# Reading substitutions in a minibinder against an Arthrobacter core-binding domain

The surface this binder covers is mostly helical, with a shallow nonpolar patch bordered by arginines and polar side chains. It belongs to a core-binding (CB) domain-containing protein from Arthrobacter. Two helices of a 63-residue minibinder lie across it.

Target sequence: MDKFTVEEILRTFFTLSAEGKQTATAARYARVLAQLRLYLETDGWIYLTPDRAVLLDLERSFNPEHAFARIFDAEDLLYTLHGFLDPRWLLPGLQDRRTQVSLTSRLVQWLCSRALVDPSWHGGQVREVLAAAQIMRRNRGGAA

Starting binder: NKEEATKLIIEAFDKFFKKQEELEDEGNEEEEDELLDKLVKLFEKFQSGEVTEEDIEEFKKSL

Co-folded model of the target and the binder:
């Protein structure tokens, strides 16, 4: 067994988050998830070690569909997650952006609460995500 | 001692995660901003080794 893959993490977190929500809220969550998947499969490699980036490139040569999400785990997700809040990756609608920032901070908290990431060992990266979320909320109209 | 602090901060994340979700559902942007500020400050204390059980309990009571 079994490390959870990023794909399993995203499915679990977003399913749990969307339970019981109004249709409009669930739709916003779905748009954030789609954006996060796009980010991971496009720019997720930027913050990986060279070894991990080579593994990703190799997997894409065999099966490119959701390669990042299929082969990597919570640590890999954590190390790239702050980049999802780079202004270039923020969704265009104000409500969608607010939800994107909130869900990203909730995701890192959830990873820690479920012991998928050890905050004492990876504290710098946890803080980087939380700080990015804090900055983006204060910069409600922020742009790339 | 670090292991105890880690258990406490993990418990705090669980409670914060749930509260943030509630505030988001209610549309309470200002309260959500304030909550995130509190979490960042608490986590900074954790990273510096200065977090105490009382800090965690005070945070949990503020939720």

Every structure here is computed, and every effect comes from comparing predicted interfaces rather than from measurement. Each candidate is compared with the reference, the best design so far. Target residues are always labelled as such; all others are the binder's.

## Candidate 1: E24→N, D37→S

Problem. Each helix gives up one acid. How does binding respond?

Solution. The candidate is predicted to bind more tightly and becomes the reference. N24 trades a salt bridge with target R106 for packing against target S102. S37 loses the bridge to target R138 but still hydrogen-bonds to target Q134, while D25 gains a hydrogen bond to target Y29. Exposed salt bridges often contribute little, which may make these two dispensable.

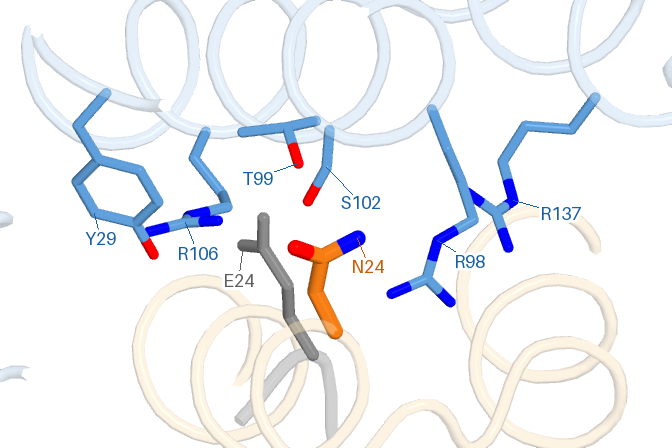
E24→N near target S102 and R106, with the old side chain gray, the new one orange and target residues blue. In every panel, a dashed line is a polar contact in that particular model; a bond that most other predictions lack is treated as absent in the text.

## Candidate 2: E21→Q, D25→V

Problem. What follows from neutralizing two acids in helix 1?

Solution. Binding is predicted to weaken sharply. Q21 loses its salt bridges to target K21 and R106. V25 packs against target Y29, T99 and S102, but cannot reproduce aspartate's bridge to target K21 or hydrogen bond to target Y29. The added packing seems a poor exchange for these polar contacts.

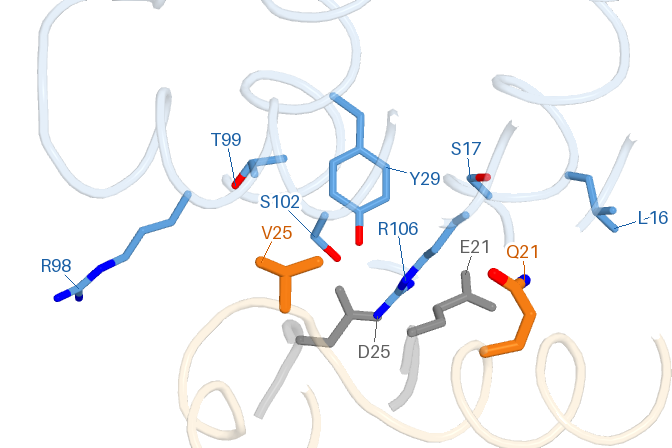
E21→Q and D25→V among target Y29, T99, S102 and R106.

## Candidate 3: F17→A, K19→Y

Problem. Helix 1 loses one ring and gains another. What is the net effect?

Solution. Predicted binding is essentially unchanged, so the reference stays. A17 gives up packing against target R106 and W110 but keeps its contacts with target Q109, including a backbone hydrogen bond. Neither K19 nor Y19 touches the target consistently. The ring at 17 may matter less than its contacts suggest.

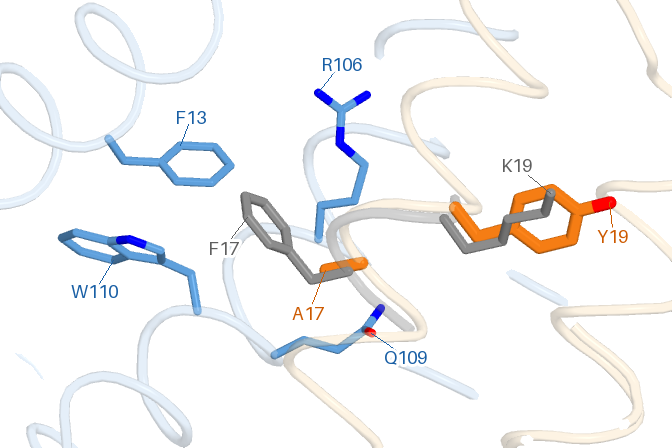
F17→A and K19→Y, shown with target R106, Q109 and W110.

## Candidate 4: D14→E, N24→E

Problem. How do two glutamates in helix 1 fare?

Solution. The pair is computed to be unfavorable. E14 rests against target S113, as aspartate does. E24 recovers the bridge to target R106 but leaves target S102, and D25 loses its hydrogen bond to target Y29. This partly reverses candidate 1, suggesting that a shorter side chain suits position 24.

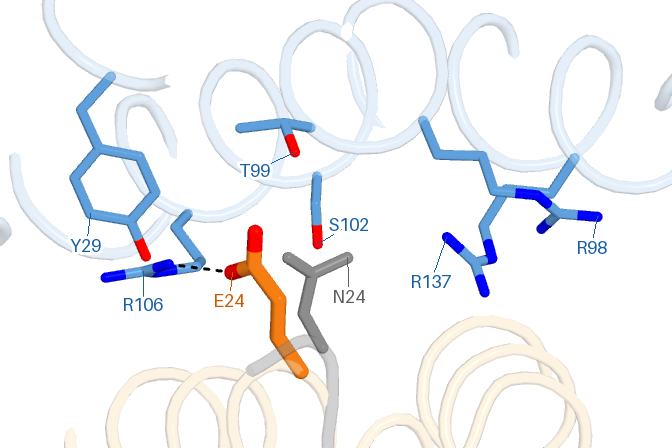
N24→E near target Y29, S102 and R106.

## Candidate 5: I10→Y, E29→K

Problem. What happens with a ring in helix 1 and a charge reversal in helix 2?

Solution. This candidate is predicted to bind much more weakly. Y10 stays on target P119 while shifting from target S113 to C112. K29 loses the bridges to target R98 and R140 and puts a positive charge beside the former. Repulsion is a plausible cause, though the bulkier Y10 may contribute.

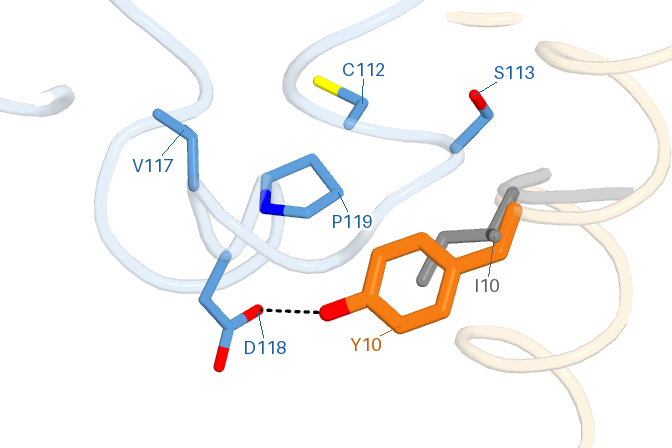
I10→Y beside target C112, S113 and P119.

## Candidate 6: D14→Y, E29→D, L36→P

Problem. What do these three substitutions, spread over both helices, do together?

Solution. They are computed to be highly unfavorable, and the binder has no reliable placement from which to read contacts. In the reference, L36 lies against target A133, Q134 and R137. Proline lacks the backbone NH that a helix needs, making it the likeliest, though unproven, cause.

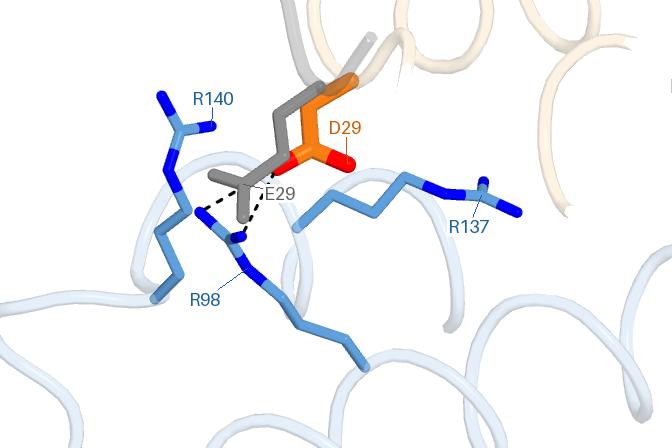
E29→D with target R98, R137 and R140.

## Candidate 7: F17→W, E29→M, F43→R

Problem. What comes of replacing two phenylalanines and an acid?

Solution. Predicted binding is far weaker, and the complex is too uncertain to interpret. In the reference, F43 covers target P119, G123, V126 and R127. Arginine would bring charge onto this largely nonpolar patch, beside another arginine. The larger W17 or the uncharged M29 could also be responsible.

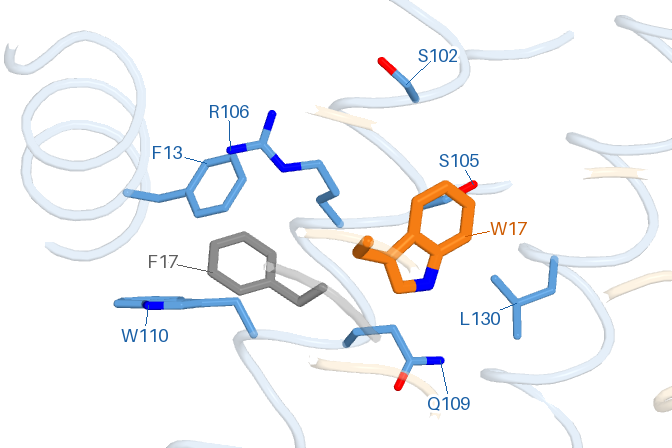
F17→W with target R106, Q109 and W110.

## Candidate 8: E21→K, N24→E, S37→D

Problem. Two starting acids return while position 21 turns positive. What results?

Solution. The combination is predicted to weaken binding greatly. E24 and D37 regain bridges to target R106 and R138, but D25 loses its bond to target Y29. The binder's new lysine packs against target R106 without either of glutamate's salt bridges. A positive charge probably suits this basic neighborhood poorly.

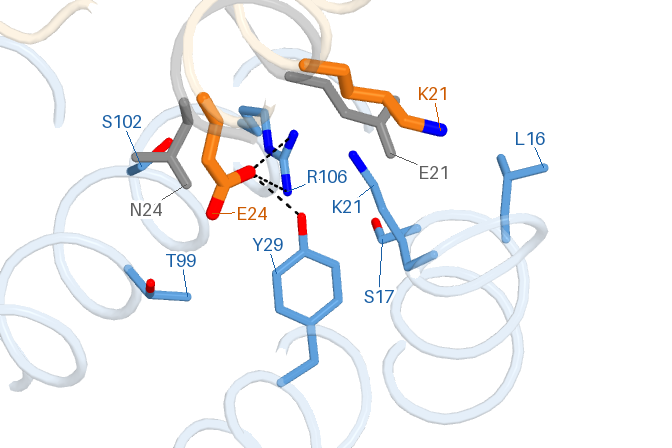
E21→K and N24→E near target K21, Y29 and R106.

## Candidate 9: F16→Y, D25→G

Problem. Helix 1 gains a hydroxyl and loses a side chain. How does it fare?

Solution. Much weaker binding is predicted. Y16 packs against target Q109, as phenylalanine does. G25 only grazes target R98, abandoning target K21 and Y29, and glycine may also loosen the helix end. Together with candidate 2, this points to D25 as important, though neither candidate isolates it.

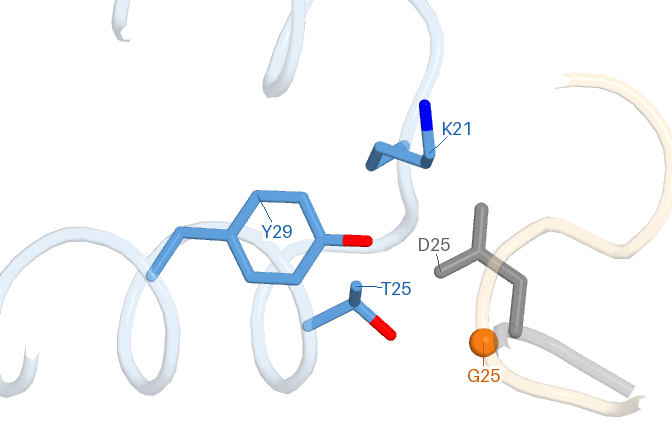
D25→G near target K21, T25 and Y29.

## Candidate 10: E21→D, G27→A

Problem. What is the effect of a shorter acid in helix 1 and an added methyl in the loop?

Solution. The candidate is predicted to bind more weakly. D21 keeps both bridges, to target K21 and R106, and hydrogen-bonds to target Y29 in place of D25. A27 just brushes target R98. The exchange of partners, or the loss of glycine's flexibility in the turn, may explain the decline.

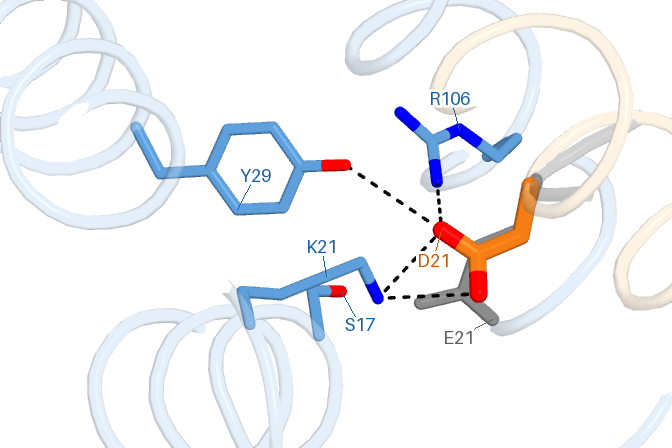
E21→D among target K21, Y29 and R106.

## Candidate 11: E21→A, E29→H

Problem. What happens when alanine and histidine replace a glutamate in each helix?

Solution. The pair is computed to be favorable, giving a new reference. A21 simply packs against target R106. H29 lies against target R98 and hydrogen-bonds to target R137. Salt bridges to target K21, R106, R98 and R140 disappear from these positions, so neither apparently needs an acid. The contacts do not reveal which substitution supplies the gain.

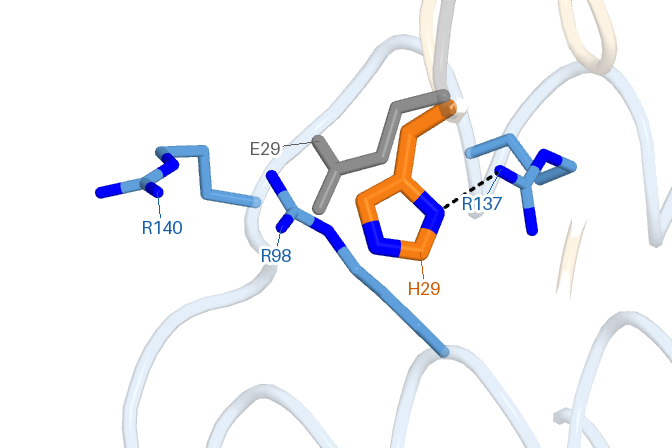
E29→H beside target R98, R137 and R140.

## Candidate 12: N24→D, S37→V

Problem. How do an acid in helix 1 and a branched nonpolar residue in helix 2 compare with the reference?

Solution. Binding is predicted to stay about level, and the reference is retained. Like N24 in this reference, D24 contacts target T99 and S102, and it adds a bridge to target R106. V37 packs against target Q134 instead of hydrogen-bonding. D25 loses its bridge to target K21 and bonds to target T25 rather than Y29. Gains and losses may cancel.

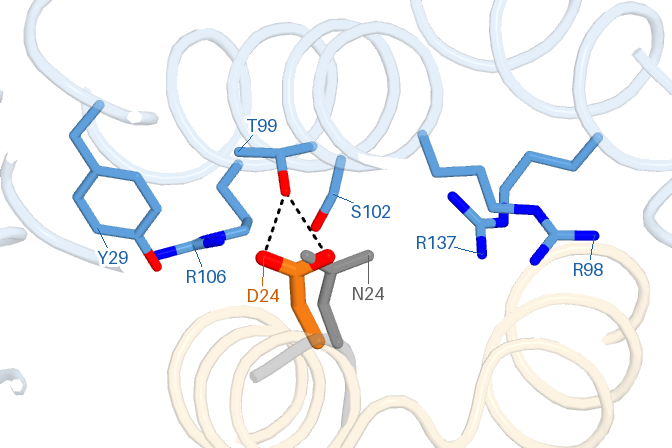
N24→D near target T99, S102 and R106.

## Candidate 13: K2→P, E32→P

Problem. What does a proline in each helix do?

Solution. A large drop in binding is predicted. P2 loses only a faint contact with target S120. P32 gives up a hydrogen bond to target S102 and a bridge to target R137, which it now scarcely reaches. Those losses, with possible distortion of helix 2, make position 32 the likelier cause.

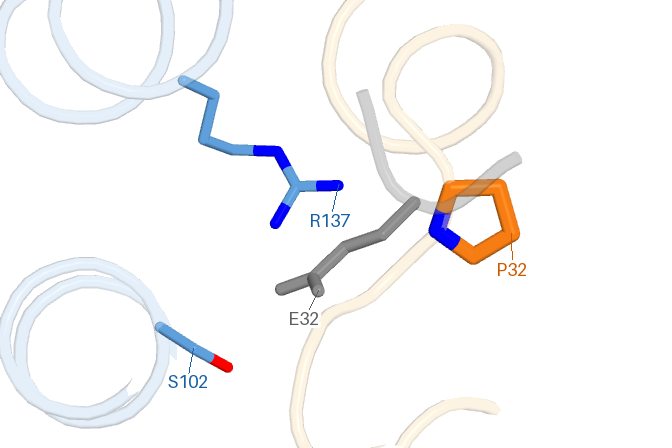
E32→P with target S102 and R137.

## Candidate 14: E32→D, Q47→E

Problem. In helix 2, one acid shortens and another appears. What follows?

Solution. These substitutions are predicted to weaken binding. D32 still bridges to target R137 but loses target S102, presumably for lack of reach. E47 forms a bridge to target R127 and moves its hydrogen bond from the backbone of target G123 to that of G124. The extra charge pair brings no net benefit.

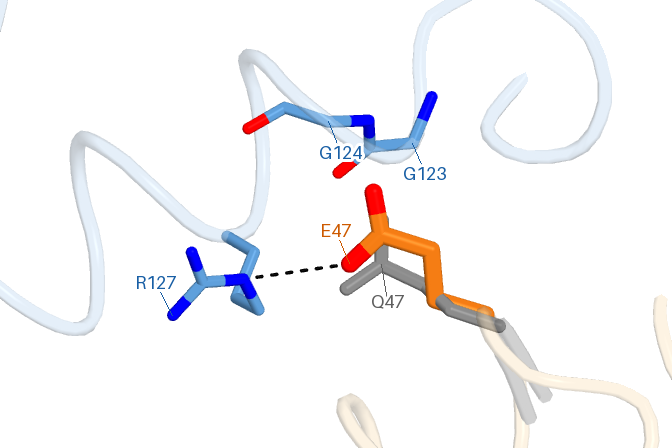
Q47→E beside target G123, G124 and R127.

## Candidate 15: E44→D, F46→Y, Q47→M

Problem. How does binding respond to three substitutions late in helix 2?

Solution. They are predicted to strengthen binding, and all three enter the reference. D44 bridges to target R127, which E44 hardly reaches in the preceding reference. Y46 stays on target P119 and adds a hydrogen bond to the backbone of target S120. M47 gives up glutamine's hydrogen bonds but packs against target G123 and R127. Any of the three could contribute.

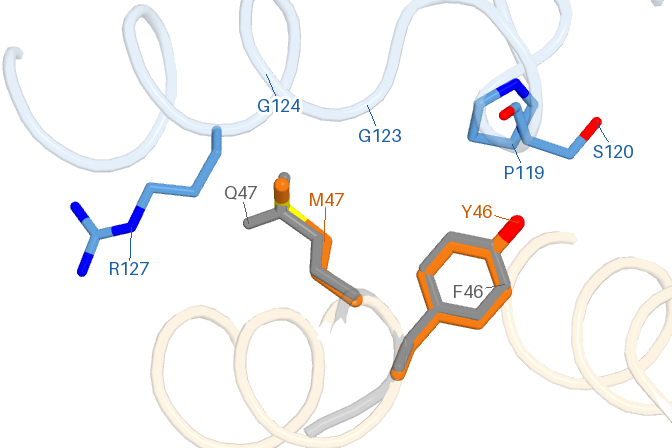
Q47→M and F46→Y near target P119, S120, G123 and R127.

## Candidate 16: Q20→Y, Y46→Q

Problem. A glutamine in helix 1 and a tyrosine in helix 2 trade identities. What is the result?

Solution. The swap is computed to be strongly unfavorable. Y20 packs against target S102 and R106 but loses the hydrogen bonds to target S105 and Q109. Q46 makes no lasting contact, and F13 slips off target V126 and L130. Each site seems to need its previous chemistry, though the effects cannot be separated.

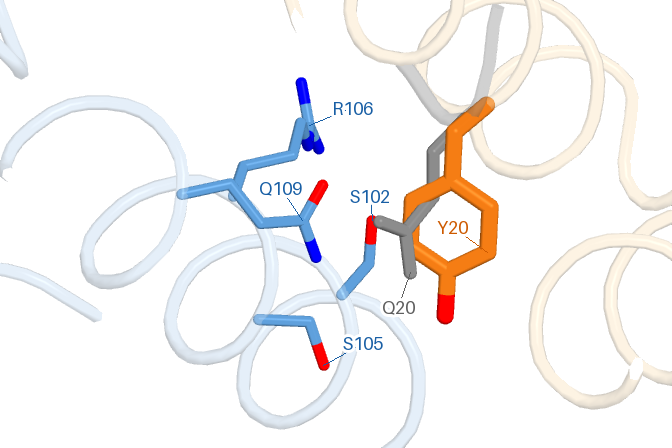
Q20→Y among target S102, S105, R106 and Q109.

## The best design

Candidate 15 is the best overall, carrying E21→A, E24→N, E29→H, D37→S, E44→D, F46→Y and Q47→M. Its interface is confidently modelled, and it is predicted to bind much more tightly than the starting binder.

Final binder: NKEEATKLIIEAFDKFFKKQAELNDEGNHEEEDELLSKLVKLFDKYMSGEVTEEDIEEFKKSL

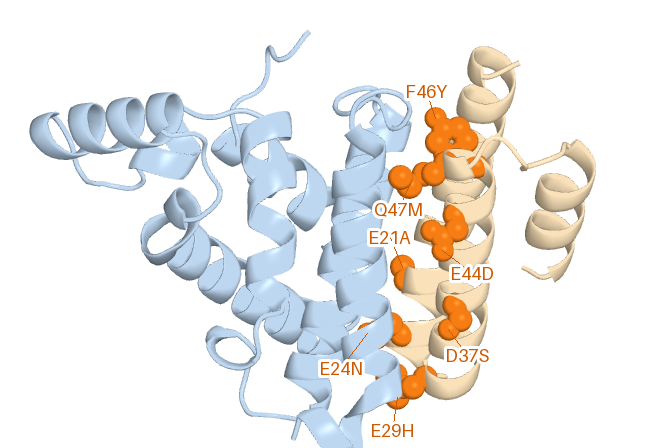
The final complex, with the target pale blue, the binder pale orange and side chains that differ from the start as orange spheres.

## What this target wants

The predictions favor nonpolar packing along target C112, P119, V126, L130 and A133, supplied by I10, F13, L36, V40 and F43. This rests mainly on contacts, since F13 and V40 are never varied. An aromatic residue at 46 suits target P119, and methionine fits at 47.

Around that patch, they favor well-placed polar groups: Q20 for target S105 and Q109, D25 for target K21 and Y29, E32 for target S102 and R137, and D44 for target R127. Despite the many arginines, more acids are not automatically better. The best design has small neutral residues at 21, 24 and 37, and histidine at 29.

The predictions disfavor proline within helix 2, lysine at 21 or 29, arginine at 43 and removal of D25. Because substitutions always come in groups, each of these preferences remains an inference.